# A nanobody against the YbtA loop and its neighboring helices

The binder covers a surface loop of YbtA, the helices on either side of it, and a helical patch from farther along the chain, a surface that mixes hydrophobic and charged side chains. YbtA is an AraC-like regulator of iron acquisition in Klebsiella pneumoniae, and the binder is a nanobody (VHH). All structures and outcomes here come from computational prediction and may not reflect real binding.

Target sequence: MVAGQSLVMLSLVLDEHREDASCLSCHFNPMERQKLLRAKDLLLADLTQAPGVAELARESGLSVLKIKRGFRVLFNNSVYGLFQAERMQEARRRLANGNTSVMTVAADLGYANASHFSAAFQKQFGVTPSTFKRVM

Starting binder sequence: EVQLVESGGGLVQTGDSLRLSCAASGSTSPIGVMAWFRQAPGKQRELVARVWASGFTDYADFAKVRFTISRDTAKQTVYLQMSSLRPEDTAVYYCAVVVNHIRYWGQGTQVTVSS

The two are predicted to dock like this:
């Protein structure tokens, strides 16, 4: 990220608009925002099973209320909603690759059987995983 | 390809302690989460505990008091210290790791707790 003074300033403004600056009406100070971003990273590190909200709060140094509210404000989602959306996006990504079977993707993402995975995928994307893989 | 080798299982008596180990090899990317699962006869495989690279841990309710997970990042090894073992803890215990959102499984190690 090497840029002139003007480009660095523009990049910082755009980043703030996307992440920090656009949340001027946000109820979170900079330290709380960092803790929420860390909580998101912890949540998404293992897409096979979400940790409990209480455990996320404890590890992040935030109350459960702050975690729930922060996820809605900063990430436009509930804690589990964000987890599930990202899990399904990863599933979609792997199926689009063409080299991994539906059953393998389901197992890798923590589904005990492919039927539950297929239902979740169809709920998110409107097509079954098998249909999606065939047309991609 | 990531490979996992479990050890430390066996036959023990109620009230005993046991320490499971799992060494991971072959990963070209950092291992983000290491975990132990178990599967008793006739039941579905269930999470016991998992640990992030940061040290964050997450336990199943049945494990919170009696089991401790830890990892040695330099050795890429995860441990499960099990205390006050009960017959209902009898299961095949599986090591698992997550690398780039892909879960890899060990072959499992049998733990049998006799009364």
């Amino acid at each position: 990220m090497v840029a002139g003074q003007s480009l660095v300033m523009l990049s910082l403004v755009l980043d703030e608009h996307r992440e920090d600056a656009s949340c001027l009406s946000c109820h979170f100070n900079p330290m709380e925002r960092q803790k929420l971003l860390r909580a998101k990273d912890l949540l998404l590190a293992d897409l096979t099973q979400a940790p409990g909200v209480a455990e996320l709060a404890r590890e992040s140094g935030l109350s459960v209320l702050k975690i729930k509210r922060g996820f809605r404000v900063l990430f436009n989602n509930s804690v589990y909603g964000l987890f599930q959306a990202e899990r399904m996006q990863e599933a979609r990504r792997r199926l689009a690759n063409g080299n991994t079977s539906v059953m393998t993707v389901a197992a890798d993402l923590g589904y005990a059987n492919a039927s539950h995975f297929s239902a979740a995928f169809q709920k998110q994307f409107g097509v079954t995983p098998s249909t999606f893989k065939r047309v991609m | 390809e990531v490979q996992l080798v479990e050890s430390g299982g066996g036959l023990v008596q109620t009230g005993d302690s046991l320490r499971l180990s799992c060494a991971a090899s072959g990963s070209t990317s950092p291992i983000g989460v290491m975990a132990w699962f178990r599967q008793a006869p006739g039941k579905q495989r269930e999470l016991v505990a998992r640990v992030w690279a940061s040290g964050f841990t997450d336990y199943a309710d049945f494990a919170k008091v009696r089991f401790t997970i830890s990892r040695d990042t330099a050795k890429q090894t995860v441990y499960l210290q099990m205390s006050s073992l009960r017959p209902e803890d009898t299961a095949v215990y599986y090591c698992a790791v997550v690398v780039n959102h892909i879960r890899y499984w060990g072959q499992g190690t049998q733990v049998t707790v006799s009364s």

Residues are numbered sequentially along each chain, without an antibody numbering scheme. Each design is made from the baseline, meaning the best design so far, and is compared with it.

## CDR2 and the helices flanking the loop

The first design mutates binder Asp58 to Val. Asp58 sits in CDR2, close to the like charge of target Glu55. With Val58 in place, the binder is predicted to outbind the starting design. The valine rests against Glu55, and binder Trp52 gains a contact with target Pro51. The likely benefit is that a compact, neutral side chain replaces one that repels the glutamate. This design becomes the baseline.

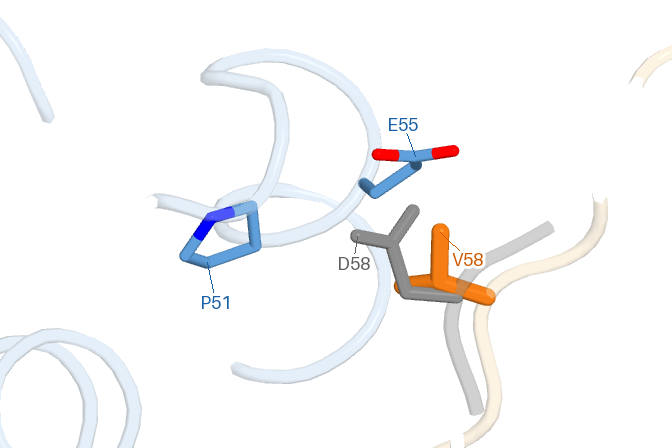
Asp58 to Val beside target Pro51 and Glu55, with the old side chain in gray, the new one in orange and target residues in blue. Here and below, any dashes link polar atoms that lie close in one sampled model; the text counts only contacts that most of the models share.

The next mutation is Trp52 to Ala, also in CDR2. The tryptophan lies against target Leu42 and Pro51 and hydrogen bonds to the Leu42 backbone. With Ala52, predicted binding comes out far weaker than for the baseline, and the model finds no reliable way to seat the binder. A methyl group can neither cover that hydrophobic surface nor donate the hydrogen bond, which probably explains the loss. Trp52 stays.

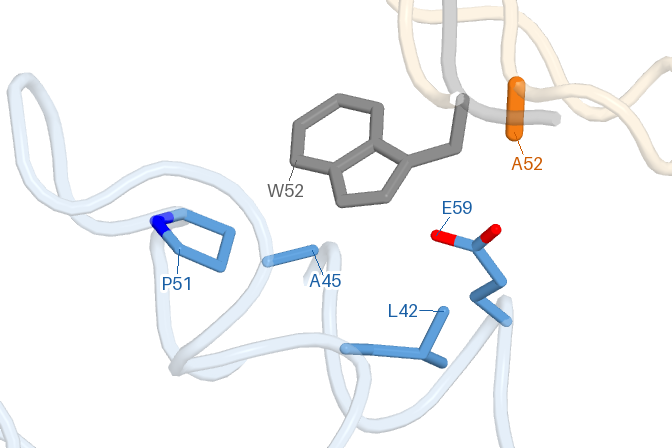
Trp52 to Ala, with target Leu42, Ala45, Pro51 and Glu59.

## CDR3 and the edge of CDR2

In CDR3, binder Ile102 touches target Arg94 and Asp108, and this design changes Ile102 to Thr. Modeling suggests that the binder gains affinity. Thr102 hydrogen bonds to Arg94 and still touches Asp108, although binder Val33 loses its contact with target Ala45. Threonine keeps the branched shape of isoleucine and adds a hydroxyl, which plausibly suits a spot between charged residues. Thr102 joins Val58 in the baseline.

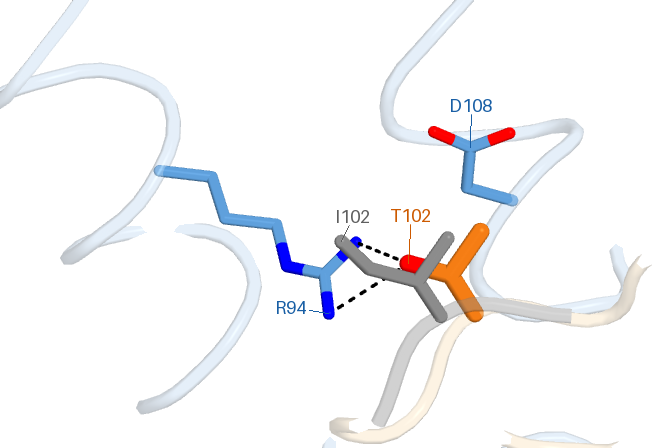
Ile102 to Thr, with target Arg94 and Asp108.

Binder Ala53 to Ser alters a CDR2 residue that has no consistent contact with the target. The Ser53 form is expected to grip the target about as tightly as the baseline. The serine finds no steady partner on the target either, so its hydroxyl seems to add nothing. The baseline keeps Ala53.

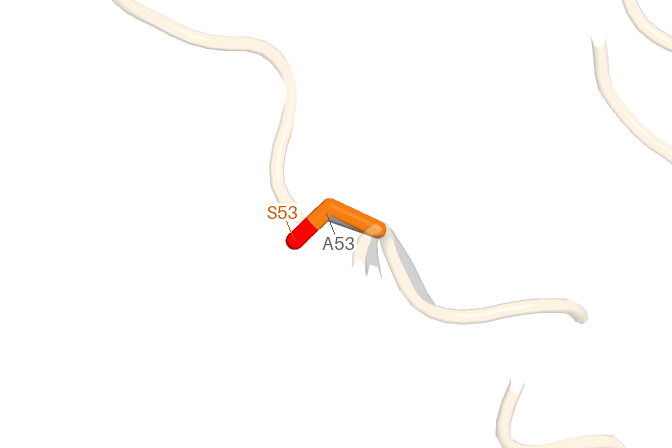
Ala53 to Ser, with no target residue near enough to be drawn.

Three CDR3 mutations come together in the next design: Val98 to Thr, His101 to Arg and Arg103 to Lys. In the baseline, Val98 touches target Asp46, His101 lies against Ala45 and Leu47, and Arg103 contacts and hydrogen bonds to Thr48. This variant is predicted to bind far less tightly than the baseline.

Arg101 keeps Leu47, forms a salt bridge with target Glu86 and makes a backbone hydrogen bond to Arg94. Lys103 keeps Thr48 and forms a salt bridge with Asp46, while binder Val33 regains Ala45. However, Thr98 only grazes Ala45 and Asp46, binder Asn100 and Thr102 lose their hydrogen bonds to Arg94, and Trp52 leaves Pro51. The new salt bridges apparently do not make up for the disturbed fit, though no single mutation can be blamed. None is kept.

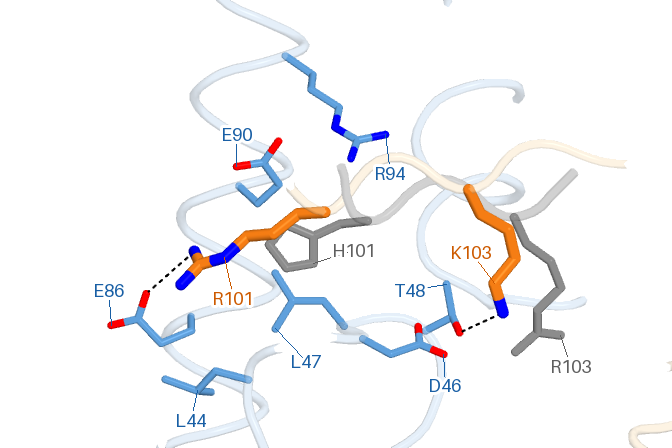
His101 to Arg and Arg103 to Lys, with target residues including Asp46, Leu47, Thr48, Glu86 and Arg94.

## The target loop and its acidic neighbor Glu55

The next design combines Arg50 to His, Val58 to Ile and Asn100 to Tyr. Binder Arg50, in CDR2, forms a salt bridge with target Asp46, lies along Gln49 and hydrogen bonds to its backbone. Val58 touches Glu55, and Asn100 in CDR3 makes a backbone hydrogen bond to Arg94. With these mutations in place, the modeled binder falls far short of the baseline and has no dependable position on the target. Histidine is shorter than arginine and mostly neutral, so loss of the salt bridge is a plausible cause, but the other mutations may contribute. The baseline stands.

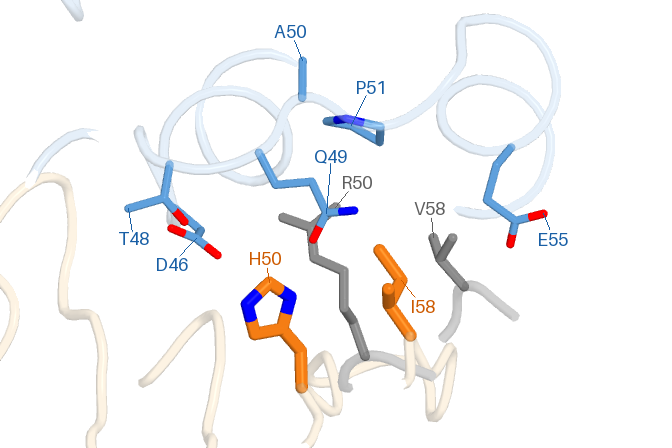
Arg50 to His and Val58 to Ile, with target residues including Asp46, Gln49, Pro51 and Glu55.

Binder Ser54 to Arg changes a CDR2 residue that only brushes target Arg38, Leu42 and Glu59. With Arg54, computed binding comes out far weaker. The arginine makes just a glancing contact with Arg38 and no salt bridge with Glu59. Its bulk, or a positive charge near Arg38, may be unfavorable, but such light contacts do not explain the size of the drop. The mutation is set aside.

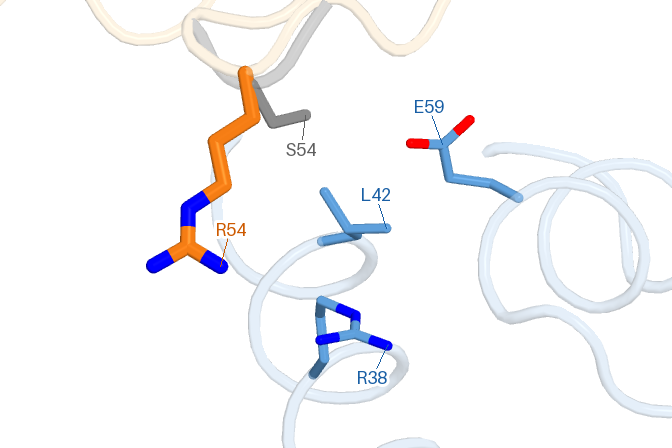
Ser54 to Arg, with target Arg38, Leu42 and Glu59.

Phe56 to Tyr is tried with Thr102 to Val and Arg103 to Ser. Binder Phe56, in CDR2, spreads across target Leu42, Pro51, Glu55, Leu56 and Glu59. Thr102 hydrogen bonds to Arg94 and touches Asp108, and Arg103 hydrogen bonds to Thr48. Modeling suggests a large loss of affinity, with no trustworthy bound arrangement. Valine lacks the hydroxyl that engages Arg94, serine may be too short to reach Thr48, and tyrosine brings a hydroxyl to a partly hydrophobic site. These possible causes cannot be separated, and the baseline is unchanged.

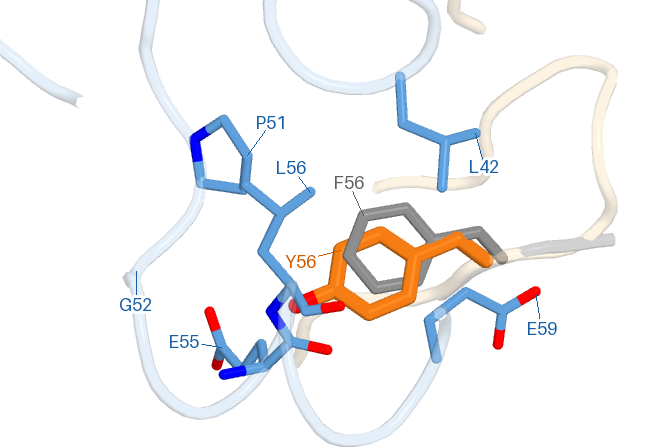
Phe56 to Tyr, overlaid on the baseline's pose, with target residues including Leu42, Pro51, Glu55, Leu56 and Glu59.

Binder Val58 to Lys replaces the valine that rests on target Glu55 with a residue of opposite charge to the glutamate. The Lys58 form is predicted to grip the target far less tightly, and its placement is uncertain. Since valine outperforms both aspartate and lysine here, the position probably rewards a short, neutral side chain more than charge pairing. Val58 stays.

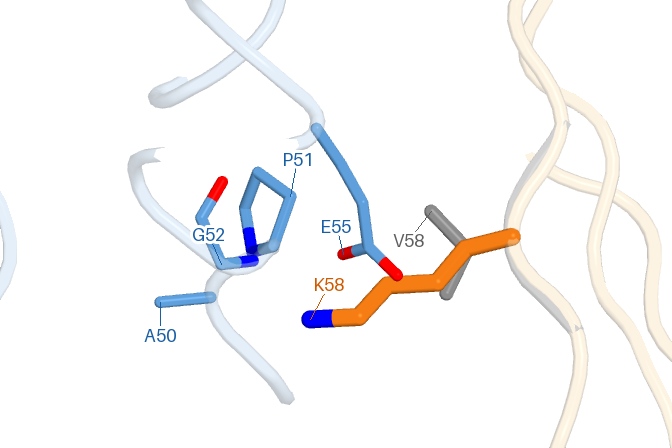
Val58 to Lys, overlaid on the baseline's pose, with target Ala50, Pro51, Gly52 and Glu55.

## The patch from Ala45 to Thr48

This design changes Val98 to Tyr, His101 to Met and Arg103 to His. The original CDR3 residues meet the target at Asp46, at Ala45 and Leu47, and at Thr48, respectively. The variant is expected to bind far less tightly than the baseline, and no convincing complex emerges. Tyrosine may crowd the loop, methionine gives up the polar ring at 101, and histidine has less reach than arginine, but these remain guesses. None is carried forward.

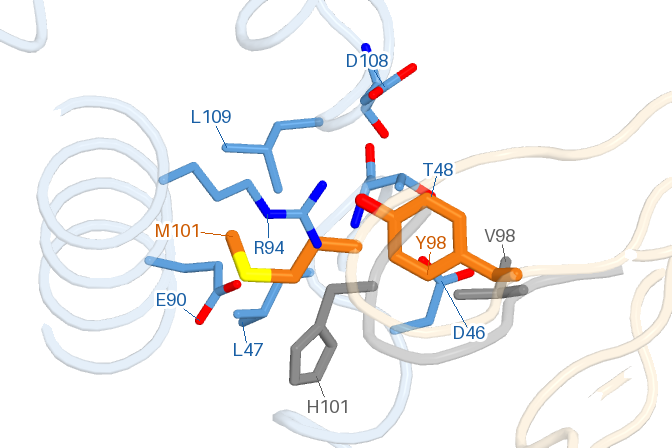
His101 to Met and Val98 to Tyr, overlaid on the baseline's pose, with target residues including Asp46, Leu47, Thr48 and Arg94.

Next come Phe56 to Asn, Val98 to Asn and His101 to Tyr. Phe56 covers the patch around target Leu42 and Pro51, Val98 touches Asp46, and His101 lies against Ala45 and Leu47. With all three in place, the binder is predicted to underperform the baseline by a wide margin, and the model cannot place it with confidence. The asparagines trade hydrophobic surface for polar amides, and the larger ring at 101 may fit poorly. The baseline is retained.

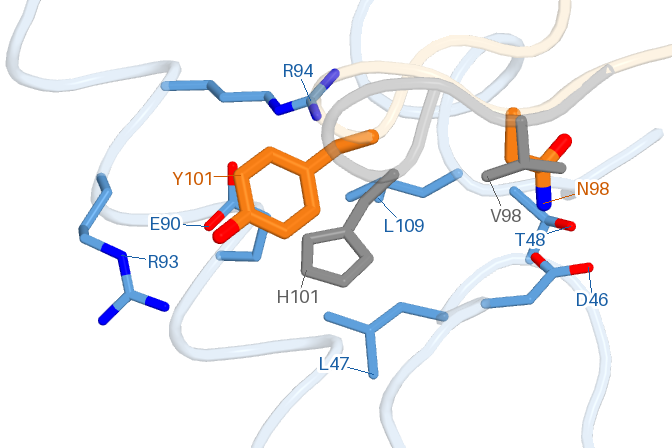
His101 to Tyr and Val98 to Asn, overlaid on the baseline's pose, with target residues including Asp46, Leu47, Thr48 and Arg94.

Another design joins His101 to Tyr with Ser54 to Asp and Phe56 to Asp. It again replaces the histidine beside target Ala45 and Leu47, along with the lightly engaged serine and the ring that spans Leu42 to Glu59. Predicted binding comes out far weaker, again without a settled pose. The aspartates would put negative charge near target Glu55 and Glu59, where repulsion is likely. Tyr101 is never tested alone, so its share is unknown. These mutations are dropped.

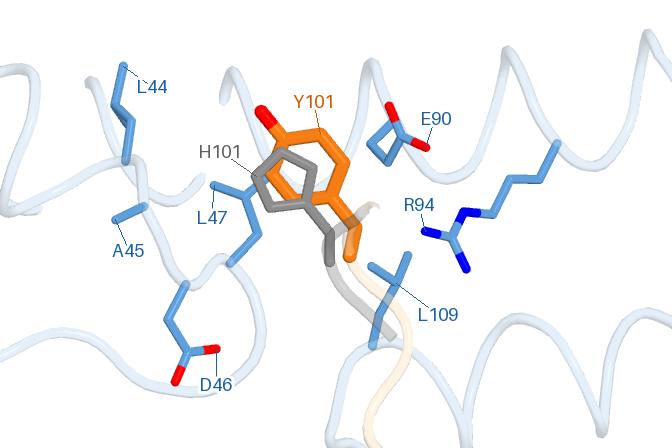
His101 to Tyr, overlaid on the baseline's pose, with target residues including Ala45, Asp46, Leu47 and Arg94.

## Contacts across the CDRs

Gly32 to Ile, Ser54 to Thr and Asn100 to Arg together alter every CDR. Binder Gly32, in CDR1, has no lasting target contact, Ser54 skims Arg38, Leu42 and Glu59, and Asn100 makes a backbone hydrogen bond to Arg94. Modeling suggests that the binder gains affinity.

Ile32 now rests on target Ala45, Thr54 lightly touches Leu42, and Arg100 keeps the backbone bond to Arg94. Binder Val98 gains a contact with Thr48 and His101 a hydrogen bond to the Ala45 backbone, while Trp52 loses its hydrogen bond to Leu42. Added hydrophobic cover on Ala45 is a plausible benefit, but the gain belongs to the set as a whole. All three mutations enter the baseline.

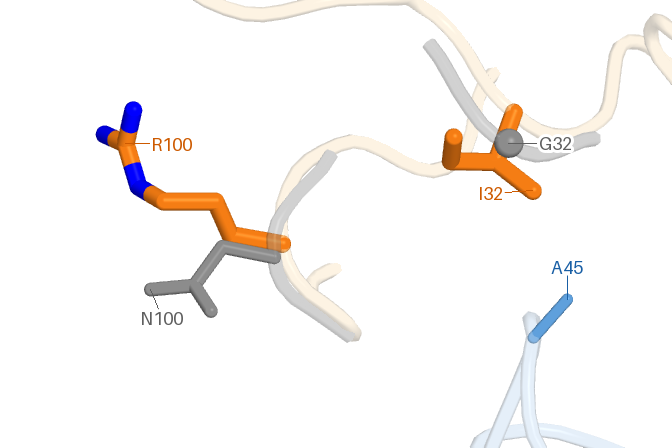
Asn100 to Arg and Gly32 to Ile, with target Ala45.

The following design carries Val33 to Asn, Val58 to Leu and Arg103 to Met. Binder Val33, in CDR1, touches target Asp46, and Val58 touches Glu55. Arg103 hydrogen bonds to Thr48 and pairs backbone to backbone with Asp108. This form is expected to grip the target far less tightly, and it has no well-supported position. Methionine cannot replace arginine's side-chain hydrogen bonding, and reshaping either valine may spoil a close fit, though the effects cannot be told apart. The baseline stays.

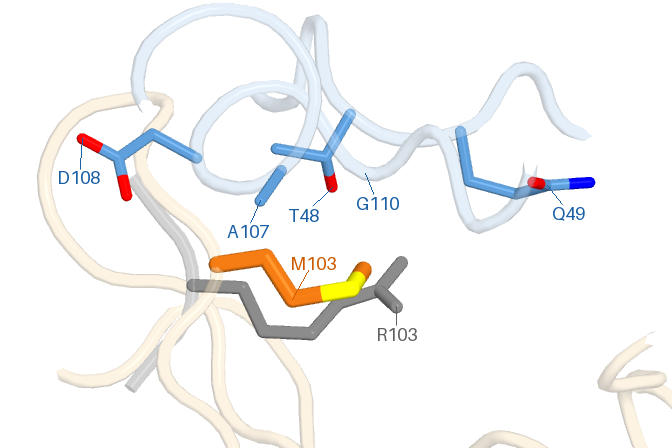
Arg103 to Met, with target residues including Thr48, Gln49 and Asp108.

Binder Phe56 to Leu changes only the ring that now lies across target Leu42, Pro51, Glu55 and Glu59. This variant is predicted to bind far less tightly than the baseline. Leucine still reaches Leu42 and Glu59 but loses Pro51 and Glu55. Hydrophobicity alone seems insufficient here, and the broad, flat ring is probably what spans the site. Phe56 stays.

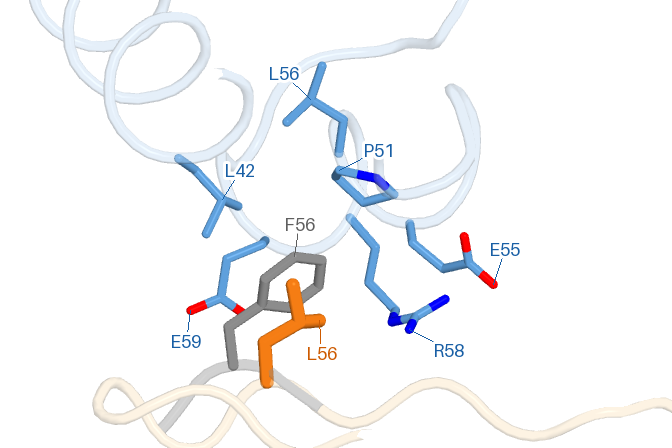
Phe56 to Leu, with target residues including Leu42, Pro51, Glu55 and Glu59.

## The resulting interface

The best design overall carries Gly32 to Ile, Ser54 to Thr, Asp58 to Val, Asn100 to Arg and Ile102 to Thr. Its predicted binding is far stronger than that of the starting design, and its interface is modeled with confidence.

Final binder sequence: EVQLVESGGGLVQTGDSLRLSCAASGSTSPIIVMAWFRQAPGKQRELVARVWATGFTVYADFAKVRFTISRDTAKQTVYLQMSSLRPEDTAVYYCAVVVRHTRYWGQGTQVTVSS

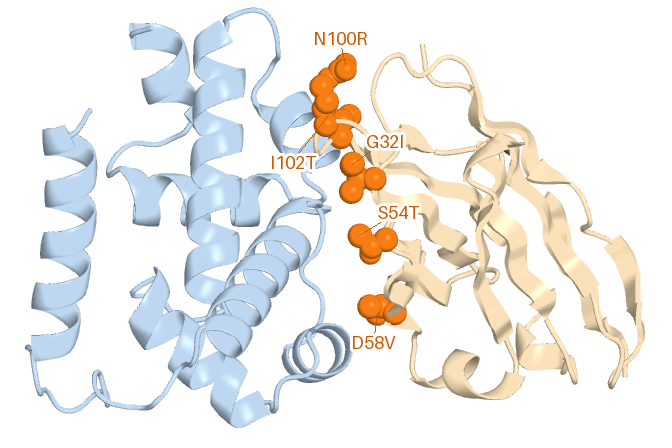
The whole final complex, with the target in pale blue, the binder in pale orange and side chains that differ from the start as orange spheres.

## What the target wants from a binder

Single mutations give the clearest evidence. The predictions favor large aromatic side chains in CDR2, with Trp52 against target Leu42 and Phe56 spanning Leu42, Pro51, Glu55 and Glu59. They also favor a short, neutral residue such as valine at binder position 58, beside Glu55, and a small hydrogen-bonding residue such as threonine at 102, beside Arg94 and Asp108.

The remaining preferences rest on modeled contacts and combined mutations, so they are less certain. Along the target loop, the predictions favor keeping binder Arg50 paired with Asp46, His101 bonded to the backbone of Ala45 and Leu47, and Arg103 bonded to Thr48. Hydrophobic Ile32, Val33 and Val98 cover Ala45, Asp46 and Thr48. Binder position 100 meets Arg94 through its backbone and accepts arginine, while position 53 tolerates alanine or serine.

The predictions disfavor shrinking either aromatic residue, placing aspartate or lysine at 58, putting arginine at 54, and gaining salt bridges at the expense of the existing fit.